Fitting a Nanobody to a Bacterial Hpt Domain

A glutamine on a helix of the target, a bacterial Hpt domain-containing protein, marks the spot where the starting nanobody's binding loops, CDR1, CDR2 and CDR3, come together. All structures and binding effects described here are computed predictions rather than measurements.

Target sequence: MSDLSQKSLNLVDMSVLQSLKAYARSPAFMPQLVGIFEEHGRSSLIELRMALSDQDIESVRRVAHRFKGSCLNMGAQALASELKQLETVAPDTKWPADKVETTYHELSQLFDTTCSYLKSLN

Starting nanobody: EVQLQASGGGLVQPGGSLRLSCAASGITSRRNAMSWYRQAPGKQREVVATIVMKQYYFYQDSVEGRFTISRDMAKNTVYLQMNSLKPEDTAVYFCNAKVNTGTSEHYWGQGTQVTVSS

A model of the two together, with the target as the first chain:
Amino acid sequence: MSDLSQKSLNLVDMSVLQSLKAYARSPAFMPQLVGIFEEHGRSSLIELRMALSDQDIESVRRVAHRFKGSCLNMGAQALASELKQLETVAPDTKWPADKVETTYHELSQLFDTTCSYLKSLN
Amino acid sequence: EVQLQASGGGLVQPGGSLRLSCAASGITSRRNAMSWYRQAPGKQREVVATIVMKQYYFYQDSVEGRFTISRDMAKNTVYLQMNSLKPEDTAVYFCNAKVNTGTSEHYWGQGTQVTVSS
């Protein structure tokens, strides 16, 4: 089995990004859109960390769902895939402190890498 | 303390293959993103491929379909399999680790030369 035995995804869905670029009527459109996504995503990650720490599964699902929507709109499909897993966790799921930190840092890493890539396209 | 050692460069003919390896040491967490960058003479360093966790990746358009990034999480080692090499792939290849230890830190390895020439 290859190193990619789990589902492998490109960080971004280029068809979504191409569609967004087709709406651009100025060179500022895509950088502004990426900036809005970056600010919203950073805020969502902080909110997720707090919900995980509080063991508040309802809030985890709600924030994950909302953040996933933003990701899909930007073509950030890898991040959306991880957020879908959070959105659909079993009702008795618990996050001890080390799991909270691992989850937060993995999501943050994926988010930062995605934002860097989106910026490099503009 | 964090050190990256890239290897596997060399001289190949067009259409040939190379496999680059980059081992990271001094990392206390496996929560890093690993990337390959390249820099051709007179050009800016550019990202070639990135892998986050074990399964999320992206590739520069010019290498998609020809290059494959992978990693061994236990060894903190990233690989770049380069197939169907072209003269425009000639560059010094660098590996990069983005390590989150409270603040995001980027670490760079020494480059390895890849030359694709007849």

Numbering is sequential along each chain and follows no antibody scheme, and that glutamine is target Q109. The site also includes an acidic patch at E82 and E106 and a loop around L9. Every mutation is made in the binder, starting from the best design so far, called the template.

1. In CDR2, V52 rests against target Q109, L110 and T113, while Y57 lies along S8, L9 and N10 and pairs its backbone with L9 and L11. Would the V52T/Y57R variant bind less well than the template? Yes, it is predicted to, and the template stays. No reliable pose emerges. Both mutations put more polar groups at packing positions, so either could be responsible.

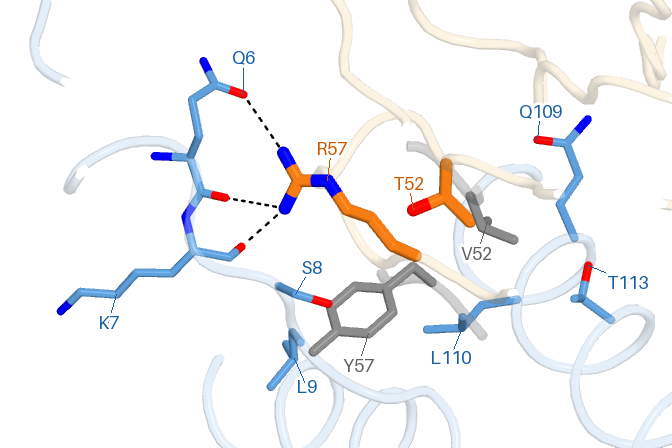
V52T and Y57R near target S8, L9, Q109, L110 and T113, with old side chains gray, new ones orange and target residues blue. These views use one predicted model apiece and draw its polar contacts as dashes; the text counts only contacts that most of the models share.

2. Suppose Y57M alone is introduced, replacing the ring that lies along target S8 to N10. What happens to binding? It probably weakens, and the mutation is dropped. The binder cannot be placed with confidence. Methionine can make the same backbone hydrogen bonds, so a flat, rigid ring may help to hold this segment in position.

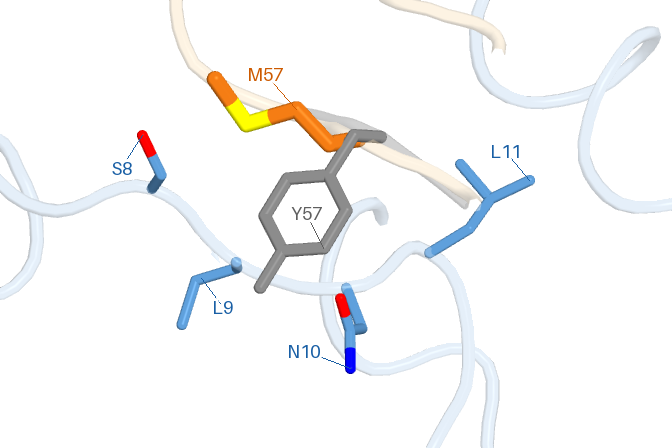
Y57M beside target S8, L9, N10 and L11.

3. A33, in CDR1, sets its methyl group against target Q109. Does the A33M variant outperform the template? No, it is predicted to underperform, so alanine remains. There is no dependable pose to inspect, but a long side chain may not fit so close to the helix.

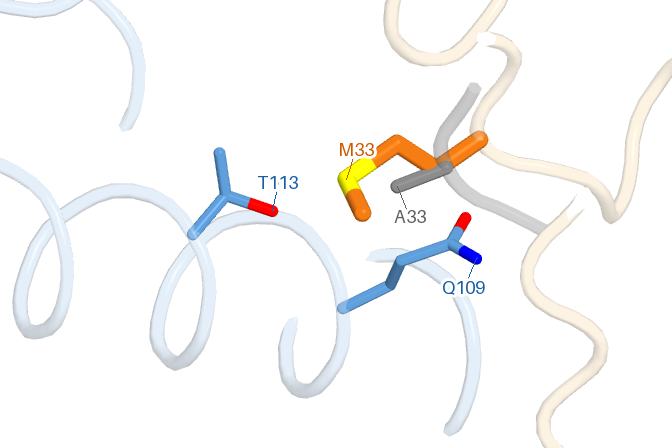
A33M beside target Q109 and T113.

4. R31, in CDR1, touches target H105 and hydrogen-bonds to Q109 through its backbone, while M53, in CDR2, lies against E82 and E106. Are R31Y and M53R worth making? Probably, yes. A gain in binding is predicted, and this variant becomes the template. Y31 meets target H105 and E106, and R53 forms salt bridges with both glutamates. Binder N32 now bonds to Q109, while binder K98 leaves Q109 and gains hydrogen bonds to D112 and S116. A positive charge plausibly suits the acidic patch better than methionine does, though the tyrosine may share the credit.

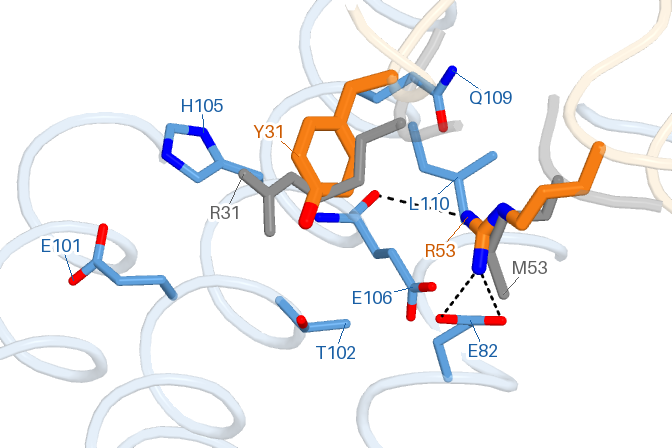
R31Y and M53R among target E82, H105, E106 and Q109.

5. A33 now only grazes target Q109 and T113, and N100, in CDR3, only grazes S108 and D112. Is the A33P/N100V variant worse at binding than the template? Yes, it is computed to be worse and is set aside. P33 presses on Q109, which V100 hardly reaches. The binder shifts, parting its Y31 from target H105 and costing its N32 and V52 their hold on Q109. Proline may distort the loop, or valine may suit its polar surroundings poorly.

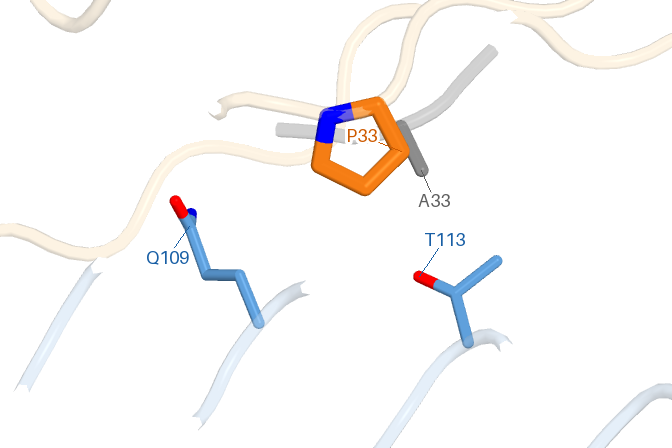
A33P beside target Q109 and T113.

6. Suppose Y31N and R53L are present, replacing the ring against target H105 and E106 and the arginine bridging E82 and E106. Does this become a poorer binder? Yes, a far poorer one by prediction, and neither mutation is kept. No trustworthy pose is found. Leucine cannot pair with a carboxylate and asparagine offers less packing surface than tyrosine, so both may contribute.

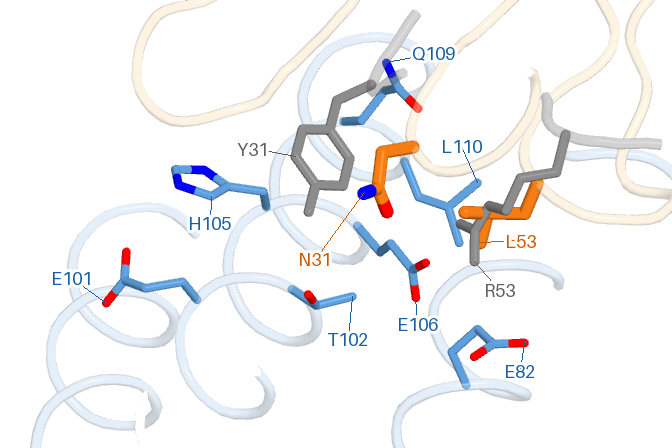
Y31N and R53L among target E82, H105, E106 and Q109.

7. Q55, in CDR2, shares a backbone hydrogen bond with target L9. Would the Q55K variant bind less well than the template? Yes, weaker binding is expected, and the template is unchanged. K55 lacks that bond and merely brushes target Q6, E82 and Q85. Binder V52 also loses its contact with T113, and binder K98 its bond to the D112 backbone. The added charge apparently finds no firm partner to repay these losses.

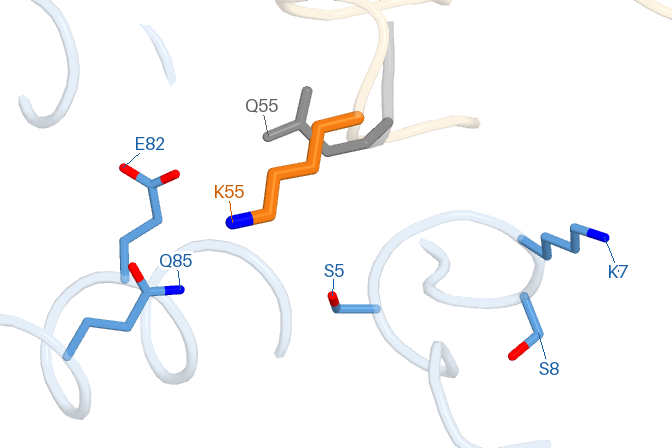
Q55K near target K7, S8, E82 and Q85.

8. Y57 still lines the target loop, and K98, in CDR3, contacts target D112 and hydrogen-bonds to its backbone and to S116. Does the Y57F/K98E variant outperform the template? Yes, it is predicted to, and both mutations carry forward. F57 keeps the backbone pairing with L9 and L11 and the contact with S8. E98 lies against D112 and T113 and hydrogen-bonds to T113 and S116, while binder S104 reaches D112. A glutamate near an aspartate looks unpromising, but carboxylates accept hydrogen bonds well from threonine and serine hydroxyls. That may explain the gain, although neither mutation is tested alone.

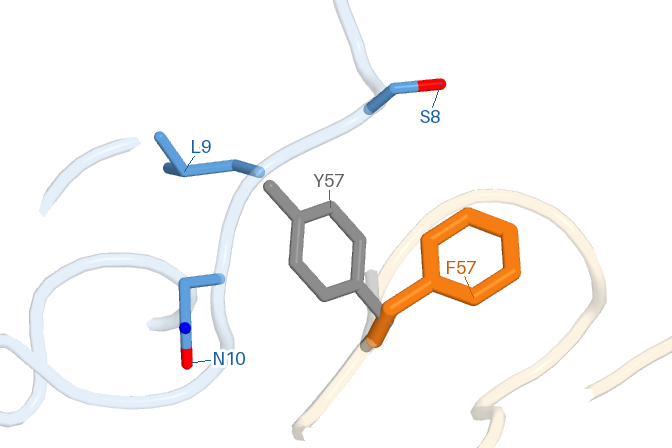
Y57F beside target S8, L9 and N10.

9. Y56, in CDR2, nestles among target L9, A78, E82 and L110 and hydrogen-bonds to E82, while F57 pairs with the target loop. Are Y56N and F57Y worth making? Probably not. Binding is predicted to fall steeply, and the template stands. The variant has no convincing pose. Since earlier templates accommodate tyrosine at 57, suspicion falls mainly on N56, which is probably too short and polar to fill the ring's place.

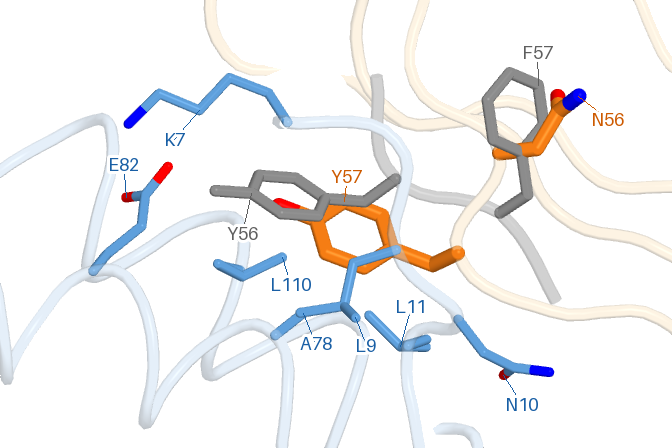
Y56N and F57Y laid onto the earlier design's pose, near target L9, L11, A78, E82 and L110.

10. R53 now forms a salt bridge with target E82 and leans on E106, while the F57 ring touches S8. Is the R53K/F57Y variant worse at binding than the template? Yes, it is modelled as worse and is not kept. Yet K53 bridges both glutamates, Y57 regains contact with L9 and N10, and a backbone bond to Q109 simply passes from binder N32 to N100. These contacts do not explain the decline.

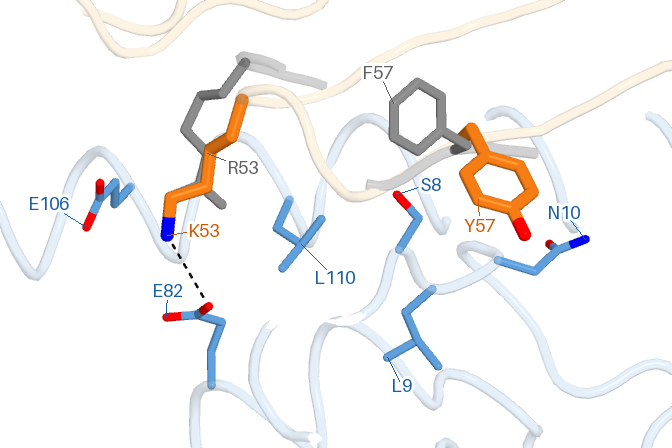
R53K and F57Y near target S8, L9, N10, E82 and E106.

11. A33 now sits against target T113, and binder H106, in CDR3, hydrogen-bonds to S116. Suppose A33Q and H106S are present. Is this a poorer binder? Yes, according to the prediction, so both are discarded. Q33 gains a hydrogen bond to T113, but S106 makes no lasting contact, and binder E98 loses its hold on D112 and its bonds to the T113 and S116 side chains. New contacts by binder Y31 and F57 apparently cannot compensate. Crowding at 33 or the missing histidine could be disturbing the network around E98.

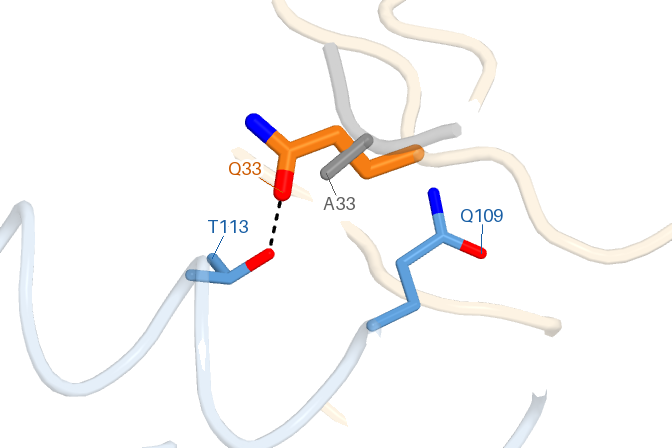
A33Q beside target Q109 and T113.

12. Q55 still bonds to the backbone of target L9, in a template that now carries F57 and E98. Would Q55K make this design bind less well? No, it is predicted to bind about as well, and the template stays. K55 gives up the bond and only skims target L9, E82 and Q85. This time no contacts are lost elsewhere, which may be why the exchange is neutral.

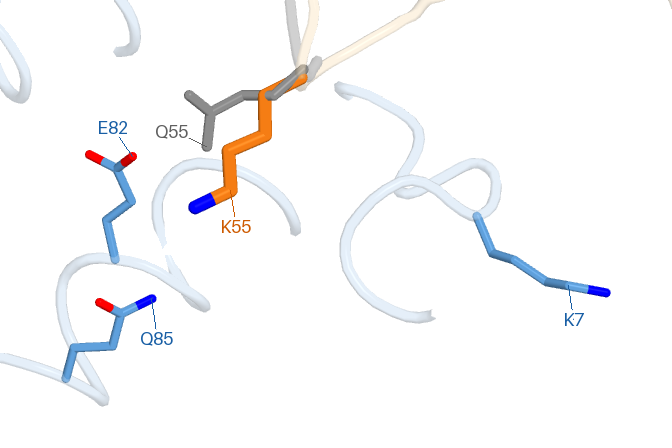
Q55K near target K7, E82 and Q85.

13. R53 engages target E82 and E106, and S104, in CDR3, touches D112. Suppose R53Y and S104T are introduced. What happens to binding? It is expected to weaken greatly, and neither is retained. No pose is reliable enough to read. A bulky, neutral ring at 53 forfeits the salt bridge, a likely cause, although threonine's extra methyl group cannot be ruled out.

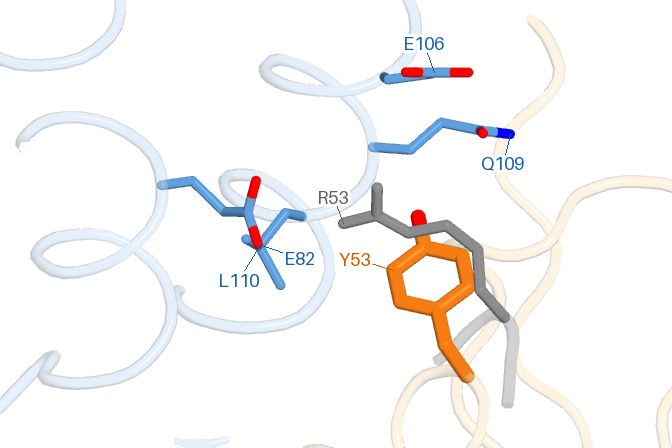
R53Y among target E82, E106, Q109 and L110.

14. N100 now hydrogen-bonds to target D112. Does the N100S variant outperform the template? Yes, better binding is predicted, and it becomes the new template. S100 preserves the bond to D112 and also settles against Q109. The shorter polar side chain probably fits closer to the helix while doing the same job.

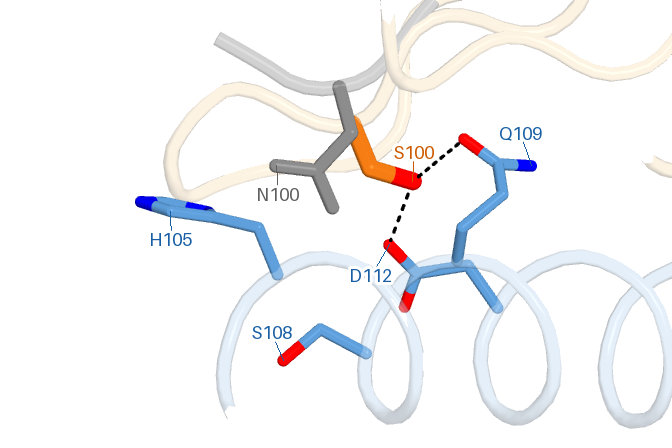
N100S near target H105, S108, Q109 and D112.

15. With S100 in place, Q55 has only glancing contact with target S8, L9 and E82. Is Q55K worth making here? Probably, yes. A gain is predicted, and lysine joins the template. K55 lies against target L9, and binder F58 gains contact with L11. Glutamine no longer has a backbone bond to lose, so packing by lysine's hydrocarbon stem may now be a net benefit.

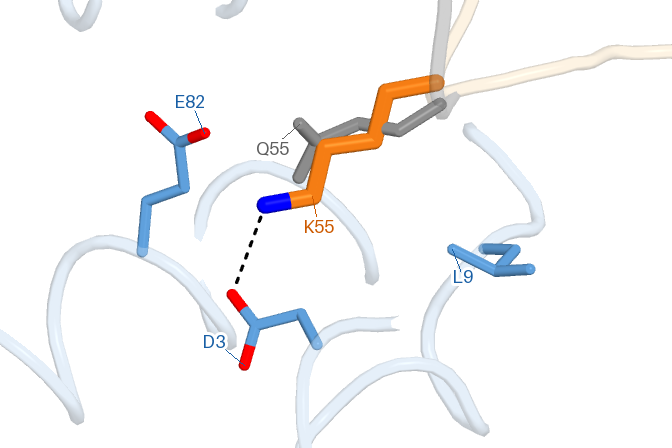
Q55K near target D3, L9 and E82.

16. R53 now forms a salt bridge with target E82, hydrogen-bonds to Q109 and the E106 backbone, and touches L110, while F57 pairs with L9 and L11. Is the R53G/F57Y variant worse at binding than the template? Yes, it is computed to be worse, and the template holds. G53 has no stable contact, while Y57 keeps the pairing and touches S8. Binder K55 picks up a salt bridge to E82, the contacts around Q109 rearrange, and binder F58 leaves L11. A substitute charge apparently does not replace everything arginine does, though F57Y may also carry a cost.

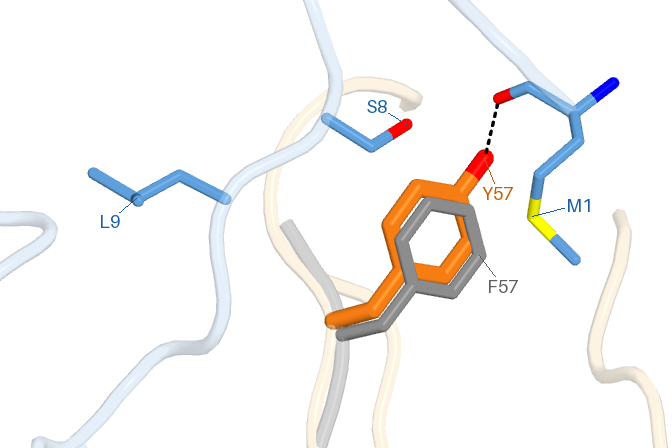
F57Y beside target M1, S8 and L9.

The best design is the template from round 15, carrying R31Y, M53R, Q55K, Y57F, K98E and N100S. It is predicted to bind far better than the starting nanobody, and its interface is modelled with confidence.

Final sequence: EVQLQASGGGLVQPGGSLRLSCAASGITSRYNAMSWYRQAPGKQREVVATIVRKKYFFYQDSVEGRFTISRDMAKNTVYLQMNSLKPEDTAVYFCNAEVSTGTSEHYWGQGTQVTVSS

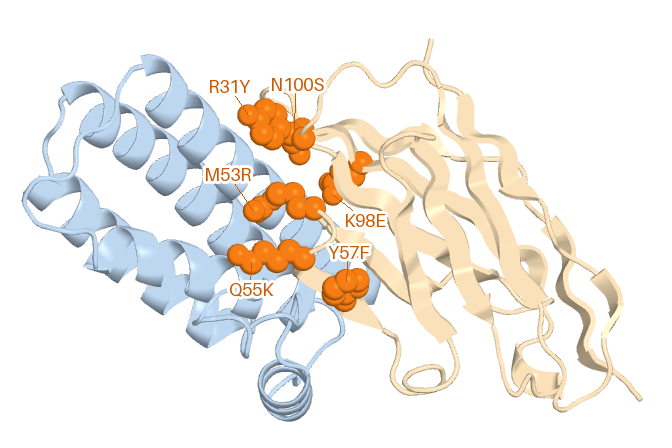
The final complex, with the target pale blue, the binder pale orange and side chains that differ from the start as orange spheres.

Against this target, the predictions favor a CDR2 that pairs its backbone with target L9 and L11 and surrounds that pairing with nonpolar and aromatic side chains. Binder V52 meets L110 and T113, Y56 fits between L9 and E82, position 57 carries a ring, and F58 covers L11, V12 and Y117. At the acidic patch they favor arginine at 53, which combines charge, hydrogen bonding and packing, together with tyrosine at 31 against target H105 and E106. Farther along the helix they favor polar CDR3 partners for target D112, T113 and S116, supplied by binder E98, S100 and H106.

The predictions disfavor variants that enlarge A33, remove the ring at 56 or 57, or replace R53, even with lysine, although much of this evidence comes from paired mutations. Lysine at 55 is favored only with the other retained mutations in place, so a mutation that fails in one template can deserve another look in the next.